Nanobody design against bacterial ApaG

Target, the Co2+/Mg2+ efflux protein ApaG: MSSSDSDKPSTVPDAMAIHVRPEYAAEHSDPAAWRYVFVYHITIENVGTETAQLFWRHWLIHDPVAGDQEVEGAGVVGQSPVLRPGDSHRYNSFCVLRGPTGHMEGFYHFRRQDGSVFRASIPRFHFNAPPEAVGMLFN

Starting nanobody: QVQLVETGGGLVQPGGSLRLSCTASGFDFITYHMTWYRQAPGKQRELVAVIEPLGLGTNYTDSVRGRFTISRDNTKNMVYLQMNSLKPEDTAVYYCNVDGGRSWGQGTQVTVSS

All structures and outcomes here are computed, and none has been confirmed by experiment. Residues are numbered sequentially along each chain, without an antibody numbering scheme, and belong to the binder unless marked as the target's.

The site consists mostly of strands. Target F94, V96, V71 and V77 offer nonpolar surface, amid charged target residues such as R35, R57, E72 and R98. In the starting CDR1, D28 forms a salt bridge with target R98, I30 rests on that arginine, T31 meets target V96, Y32 lies against target Q69, and H33 hydrogen-bonds to target S93.

In CDR2, E52 engages target S93 and F94, P53 and L54 share target V96, L56 sits against target H28 and F94, and N59 hydrogen-bonds to the backbone of target V77. In CDR3, D99 pairs with target R57. Each candidate is built from, and compared with, the best design so far, called the template.

1. Binding under I30F/P53S/L56N is predicted to be severely impaired. In the template, I30 lies against target R98, P53 against target V96, and L56 against target H28 and F94. The candidate has no reliable pose, so its contacts are unknown. Making two nonpolar CDR2 contacts polar is a plausible cause, but the three replacements cannot be separated. The template stays.

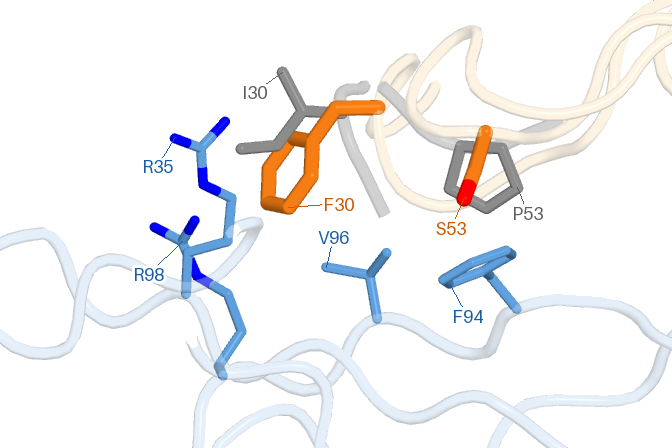
I30F and P53S near target R35, F94, V96 and R98, with old side chains gray, new ones orange and target residues blue. In every panel, a dashed line is a polar contact in that particular model; some don't hold up in repeat predictions, and the text doesn't count them.

2. If G100V is tested, it is expected to come out far ahead of the template. G100 only grazes target V71 and E72, and valine is similarly marginal beside target E70 and V71. Elsewhere, D99 gains a backbone-to-backbone hydrogen bond with target E72, Y32 takes over from D99 against target V71, and E52 loses its bond to the backbone of target F94. Valine is less flexible than glycine and favors extended backbones, so it may set CDR3 in a shape that pairs with the target strand. G100V is carried forward.

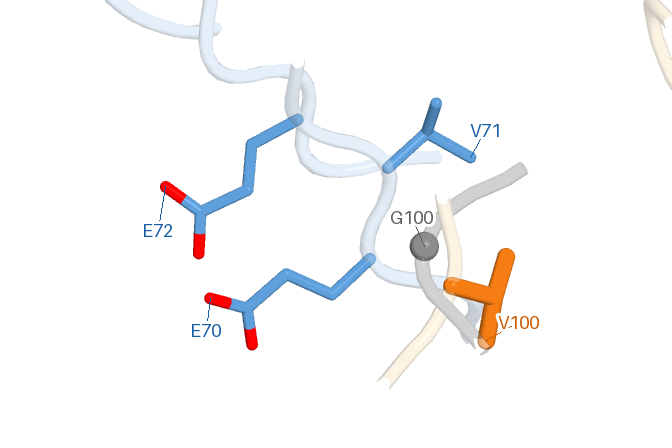
G100V beside target E70, V71 and E72.

3. T31S/H33Q/D99E yields a binder predicted to grip the target more firmly than the template. S31 still meets target V96, while Q33 gives up histidine's hydrogen bond to target S93. E99 keeps the salt bridge to target R57 and the backbone bond to target E72, and adds packing against target E72 and G73. R102 gains a salt bridge with target E72, although I30, Y32 and L54 lose some packing. The longer acid may seat CDR3 better, but its contribution is not isolated. This candidate becomes the template.

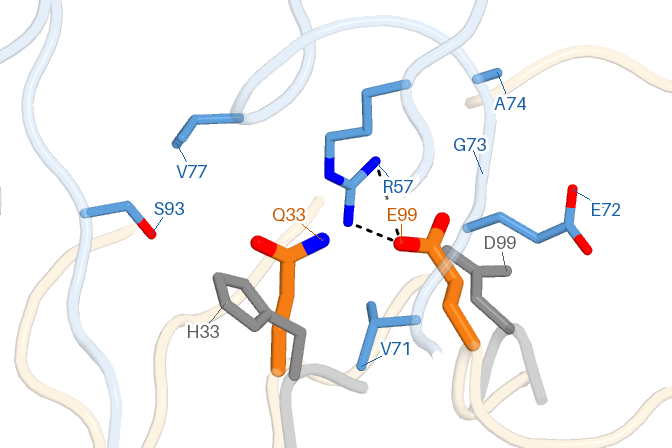
D99E and H33Q with target R57, E72, G73 and S93.

4. Predicted binding under E52Y is greatly weakened. Glutamate hydrogen-bonds to target S93 and fits against target V77, S93 and F94. Tyrosine keeps target V77 and F94 but leaves the serine, bonding instead to the side chain and backbone of target N92, while the Y60 backbone gains a bond to target Q79. These new bonds do not compensate, which suggests that glutamate's fit at target S93 matters more. E52 is retained.

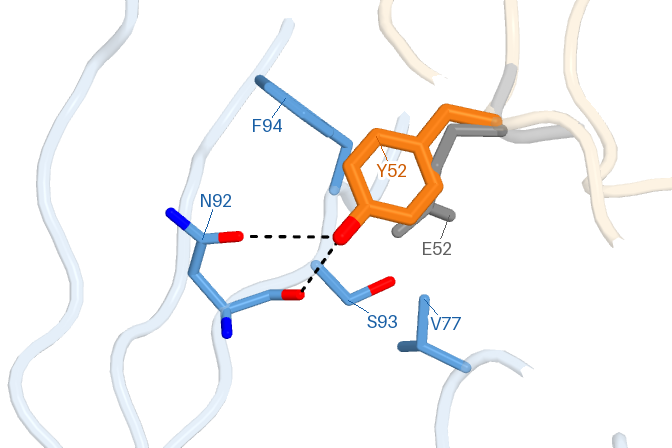
E52Y among target V77, N92, S93 and F94.

5. In a test, Q33Y/L56F/R102K is expected to fall far behind the template. Where Q33 makes only glancing contact, Y33 hydrogen-bonds to target S93 and the backbone of target F94. F56 adds target V37 to leucine's contacts, and K102 preserves the salt bridge to target E72. However, E52 loses both its bond and its packing with target S93. Tyrosine may displace it from that partner, though the other replacements could also contribute. None is kept.

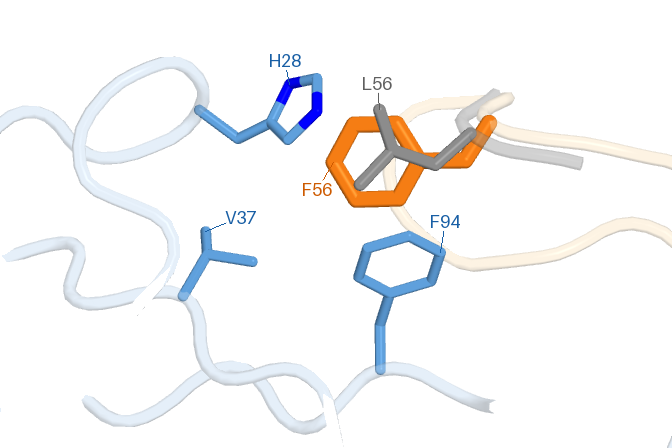
L56F against target H28, V37 and F94.

6. S31A/V50A/L54D gives a binder with a much looser predicted grip than the template. The original side chains touch target V96, V77 and R35, respectively, and the candidate cannot be placed with confidence. Aspartate might look like a partner for target R35, but an arginine also offers a nonpolar stem, which may be what leucine uses. The two smaller side chains could cost packing too. The template is unchanged.

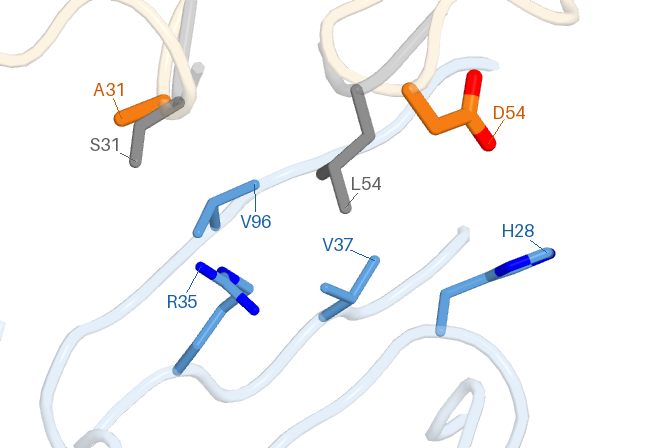
L54D and S31A laid onto the template's pose, near target H28, R35, V37 and V96.

7. Modelled binding under L56I is impaired. Both isomers rest on target H28 and F94, so the contacts do not explain the loss. Isoleucine branches closer to the backbone and may fit these rings less comfortably, despite its similar size and hydrophobicity. L56 stays.

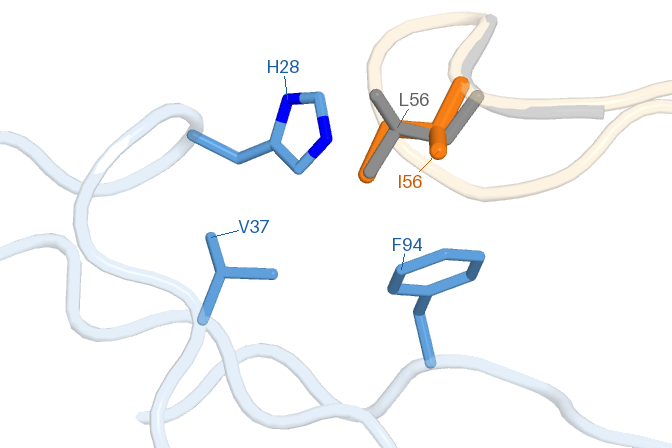
L56I beside target H28, V37 and F94.

8. If tested, S31T/Y32F is predicted to finish ahead of the template. Position 31 returns to threonine and remains against target V96. Y32 hydrogen-bonds to target Q69 in the template, whereas F32, lacking the hydroxyl, lies against both target Q69 and V71. I30 also recovers its contact with target R98, and L54 with target V96. Fuller nonpolar packing seems to outweigh the lost bond, though neither replacement can take the credit alone. Both enter the template.

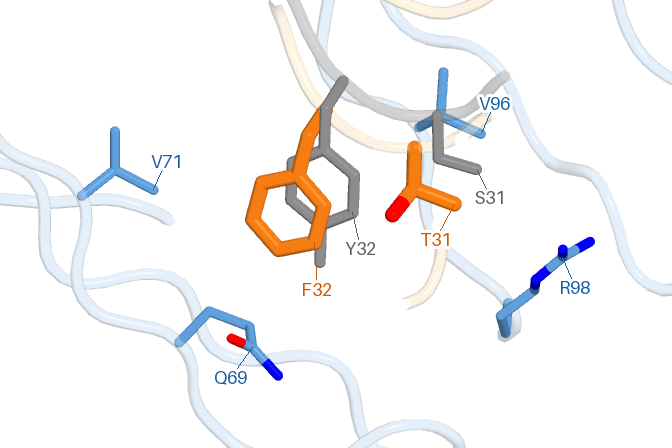
Y32F and S31T with target Q69, V71, V96 and R98.

9. T31L/E52G/L56I produces a binder computed to hold the target far less firmly than the template. L31 reaches target R98 as well as V96, I30 picks up target R35, and I56 keeps leucine's partners. G52, however, has no lasting contact in place of glutamate's hold on target S93 and F94. That loss is a likely contributor, added to the cost L56I shows alone. The candidate is dropped.

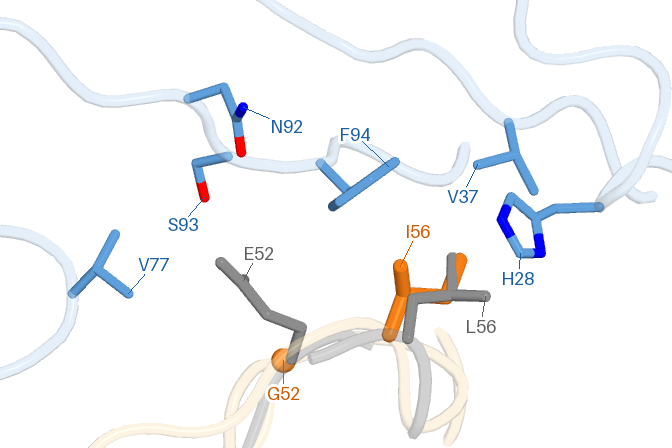
L56I and E52G near target H28, V77, S93 and F94.

10. Binding under L54N is predicted to suffer heavily. Leucine lies against target R35 and V96, and with asparagine no dependable pose emerges. The two side chains are broadly alike in shape, so this single replacement points to a need for nonpolar character here. An amide would probably shed water without finding good hydrogen-bond partners. L54 is retained.

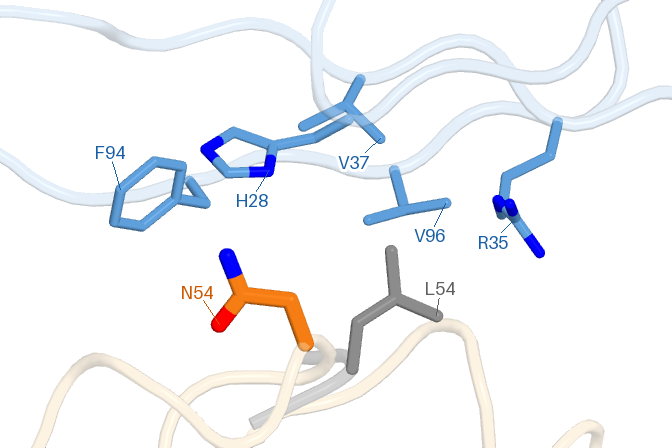
L54N laid onto the template's pose, beside target R35, V37 and V96.

11. If V50I/L54P/L56R is tested, it is expected to trail the template by a wide margin. V50 normally meets target V77, L54 target R35 and V96, and L56 target H28 and F94. The new arrangement is too uncertain to assign contacts. Proline may distort CDR2, and arginine brings charge to a largely nonpolar patch, but the individual effects are unresolved. The template stands.

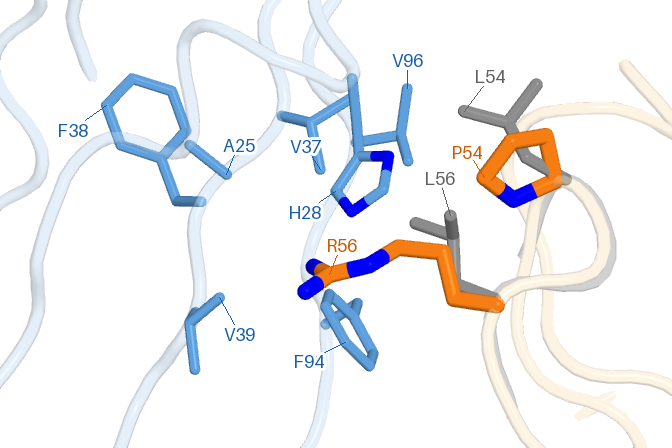
L56R and L54P laid onto the template's pose, near target H28, V37, F94 and V96.

12. L56I, now on the template carrying T31 and F32, yields a binder predicted to grip less firmly. Isoleucine again keeps target H28 and F94, and this time I30 slips off target R98. A loss in both backgrounds supports a preference for leucine's shape, even though the partners of position 56 do not change. The replacement is not kept.

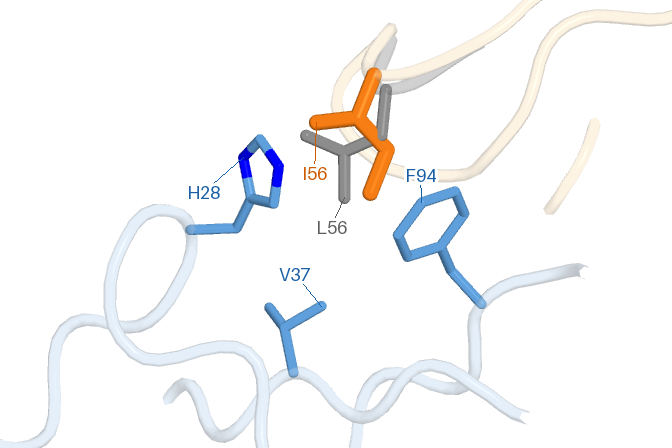
L56I with target H28, V37 and F94.

13. Computed binding under F32L/P53F/R102G is sharply reduced. F53 extends proline's contact with target V96 to target V37 and F94, and V100 gains target Q69. Against that, L32 leaves target V71 and only brushes target Q69, while G102 forfeits the salt bridge to target E72. Packing also disappears between I30 and target R98, L47 and target G78, and E52 and target S93. The scattered losses appear to outweigh the local gains, and the template stays.

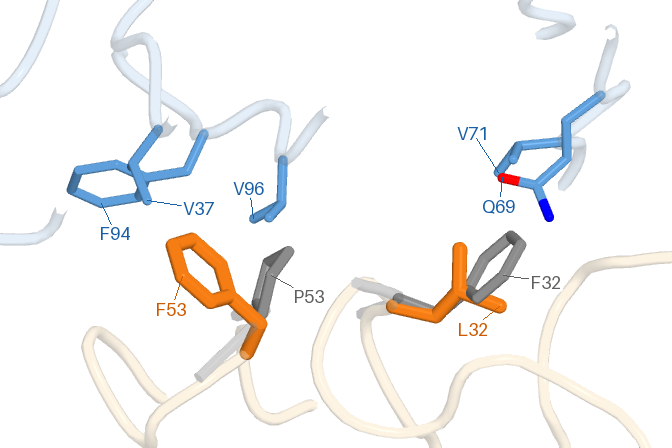
P53F and F32L among target V37, Q69, V71, F94 and V96.

14. Put to a test, L56W is expected to land far behind the template. Tryptophan touches target H28 and F94 as leucine does, and I30 loses target R98. These contacts hardly account for so large a drop. The bulky ring gains no new partner and may shift how the binder sits. L56 remains.

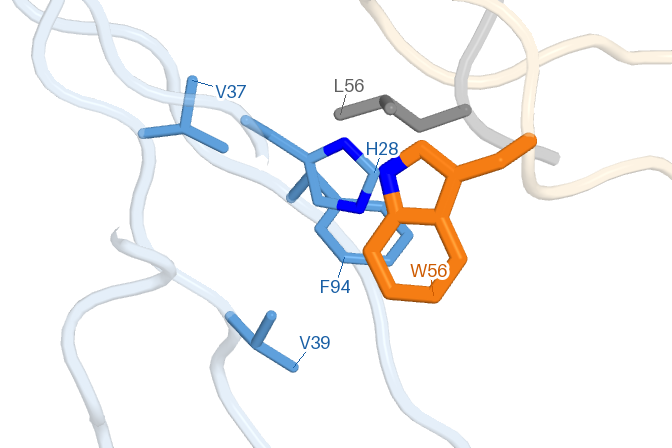
L56W near target H28, V37, V39 and F94.

15. L54Q/L56Y/N59L gives a binder whose modelled grip is much weaker than the template's. No trustworthy pose is found. The replacements alter both leucines that cover target R35, V96, H28 and F94, and remove the amide of N59, the residue that hydrogen-bonds to the backbone of target V77. A polar residue at 54 echoes candidate 10, though any of the three may contribute. None is carried forward.

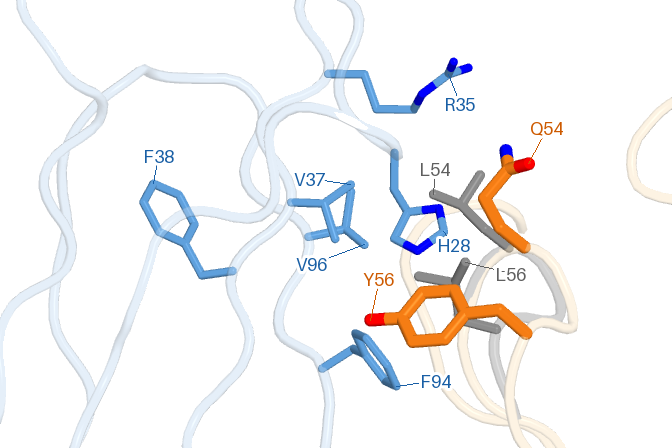
L56Y and L54Q laid onto the template's pose, near target H28, R35, F94 and V96.

16. Binding under L54F/V100D is predicted to be impaired. F54 keeps target R35 but loses target V96. D100 only skims target E70, where valine also grazes target V71. F32 comes away from target V71 and E99 loses its packing against target E72 and G73, while I30 gains target R35 and L56 gains target V37. Repulsion between D100 and target E70 could unsettle CDR3, but a poorer fit at 54 is also possible. The template is kept.

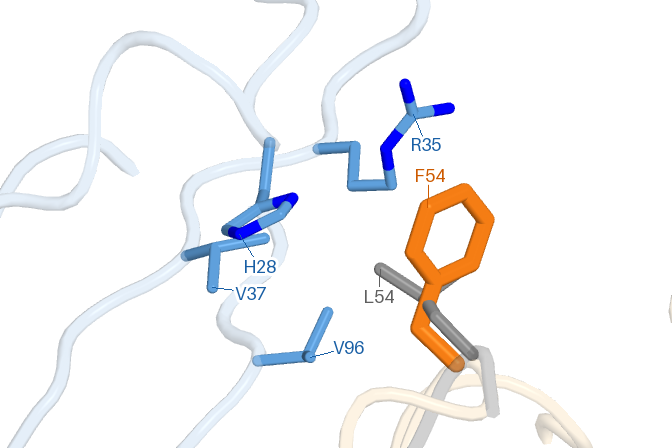
L54F beside target H28, R35, V37 and V96.

The best design overall is candidate 8, which differs from the start by Y32F/H33Q/D99E/G100V. It is predicted to bind far better than the starting nanobody, and its interface is modelled with confidence.

Final nanobody: QVQLVETGGGLVQPGGSLRLSCTASGFDFITFQMTWYRQAPGKQRELVAVIEPLGLGTNYTDSVRGRFTISRDNTKNMVYLQMNSLKPEDTAVYYCNVEVGRSWGQGTQVTVSS

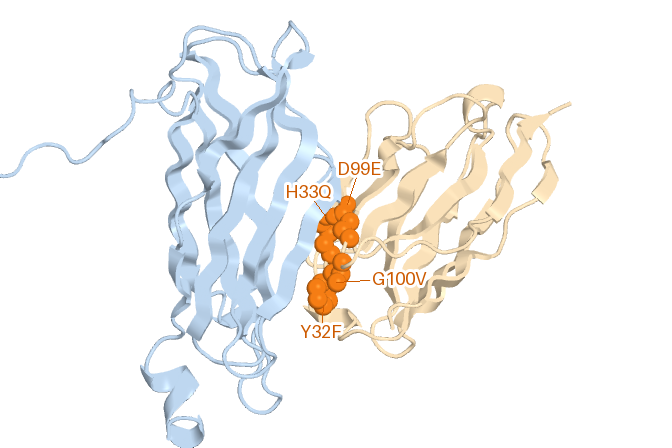
The final complex, with the target pale blue, the binder pale orange and side chains that differ from the start as orange spheres.

For this target, the predictions favor keeping the starting CDR2. That means glutamate at 52, hydrogen-bonded to target S93, and leucines at 54 and 56, covering target R35, V96, H28 and F94. P53 adds contact with target V96, V50 and N59 hold target V77, and framework L47 meets target G78, although none of these is varied alone.

In CDR3, they favor valine over glycine at 100, apparently for loop shape more than direct contact. The preferred arrangement has an acid at 99 paired with target R57 and bonded through its backbone to target E72, along with a basic residue at 102 that pairs with the same target glutamate. In CDR1, T31 and F32 together suit target V96, Q69 and V71, while D28 and I30 hold target R98.

The predictions disfavor a polar residue at 54, isoleucine or a bulky aromatic at 56, and changes that break the link between position 52 and target S93. Extra hydrogen bonds or larger rings bring no predicted benefit in the candidates that give up that link.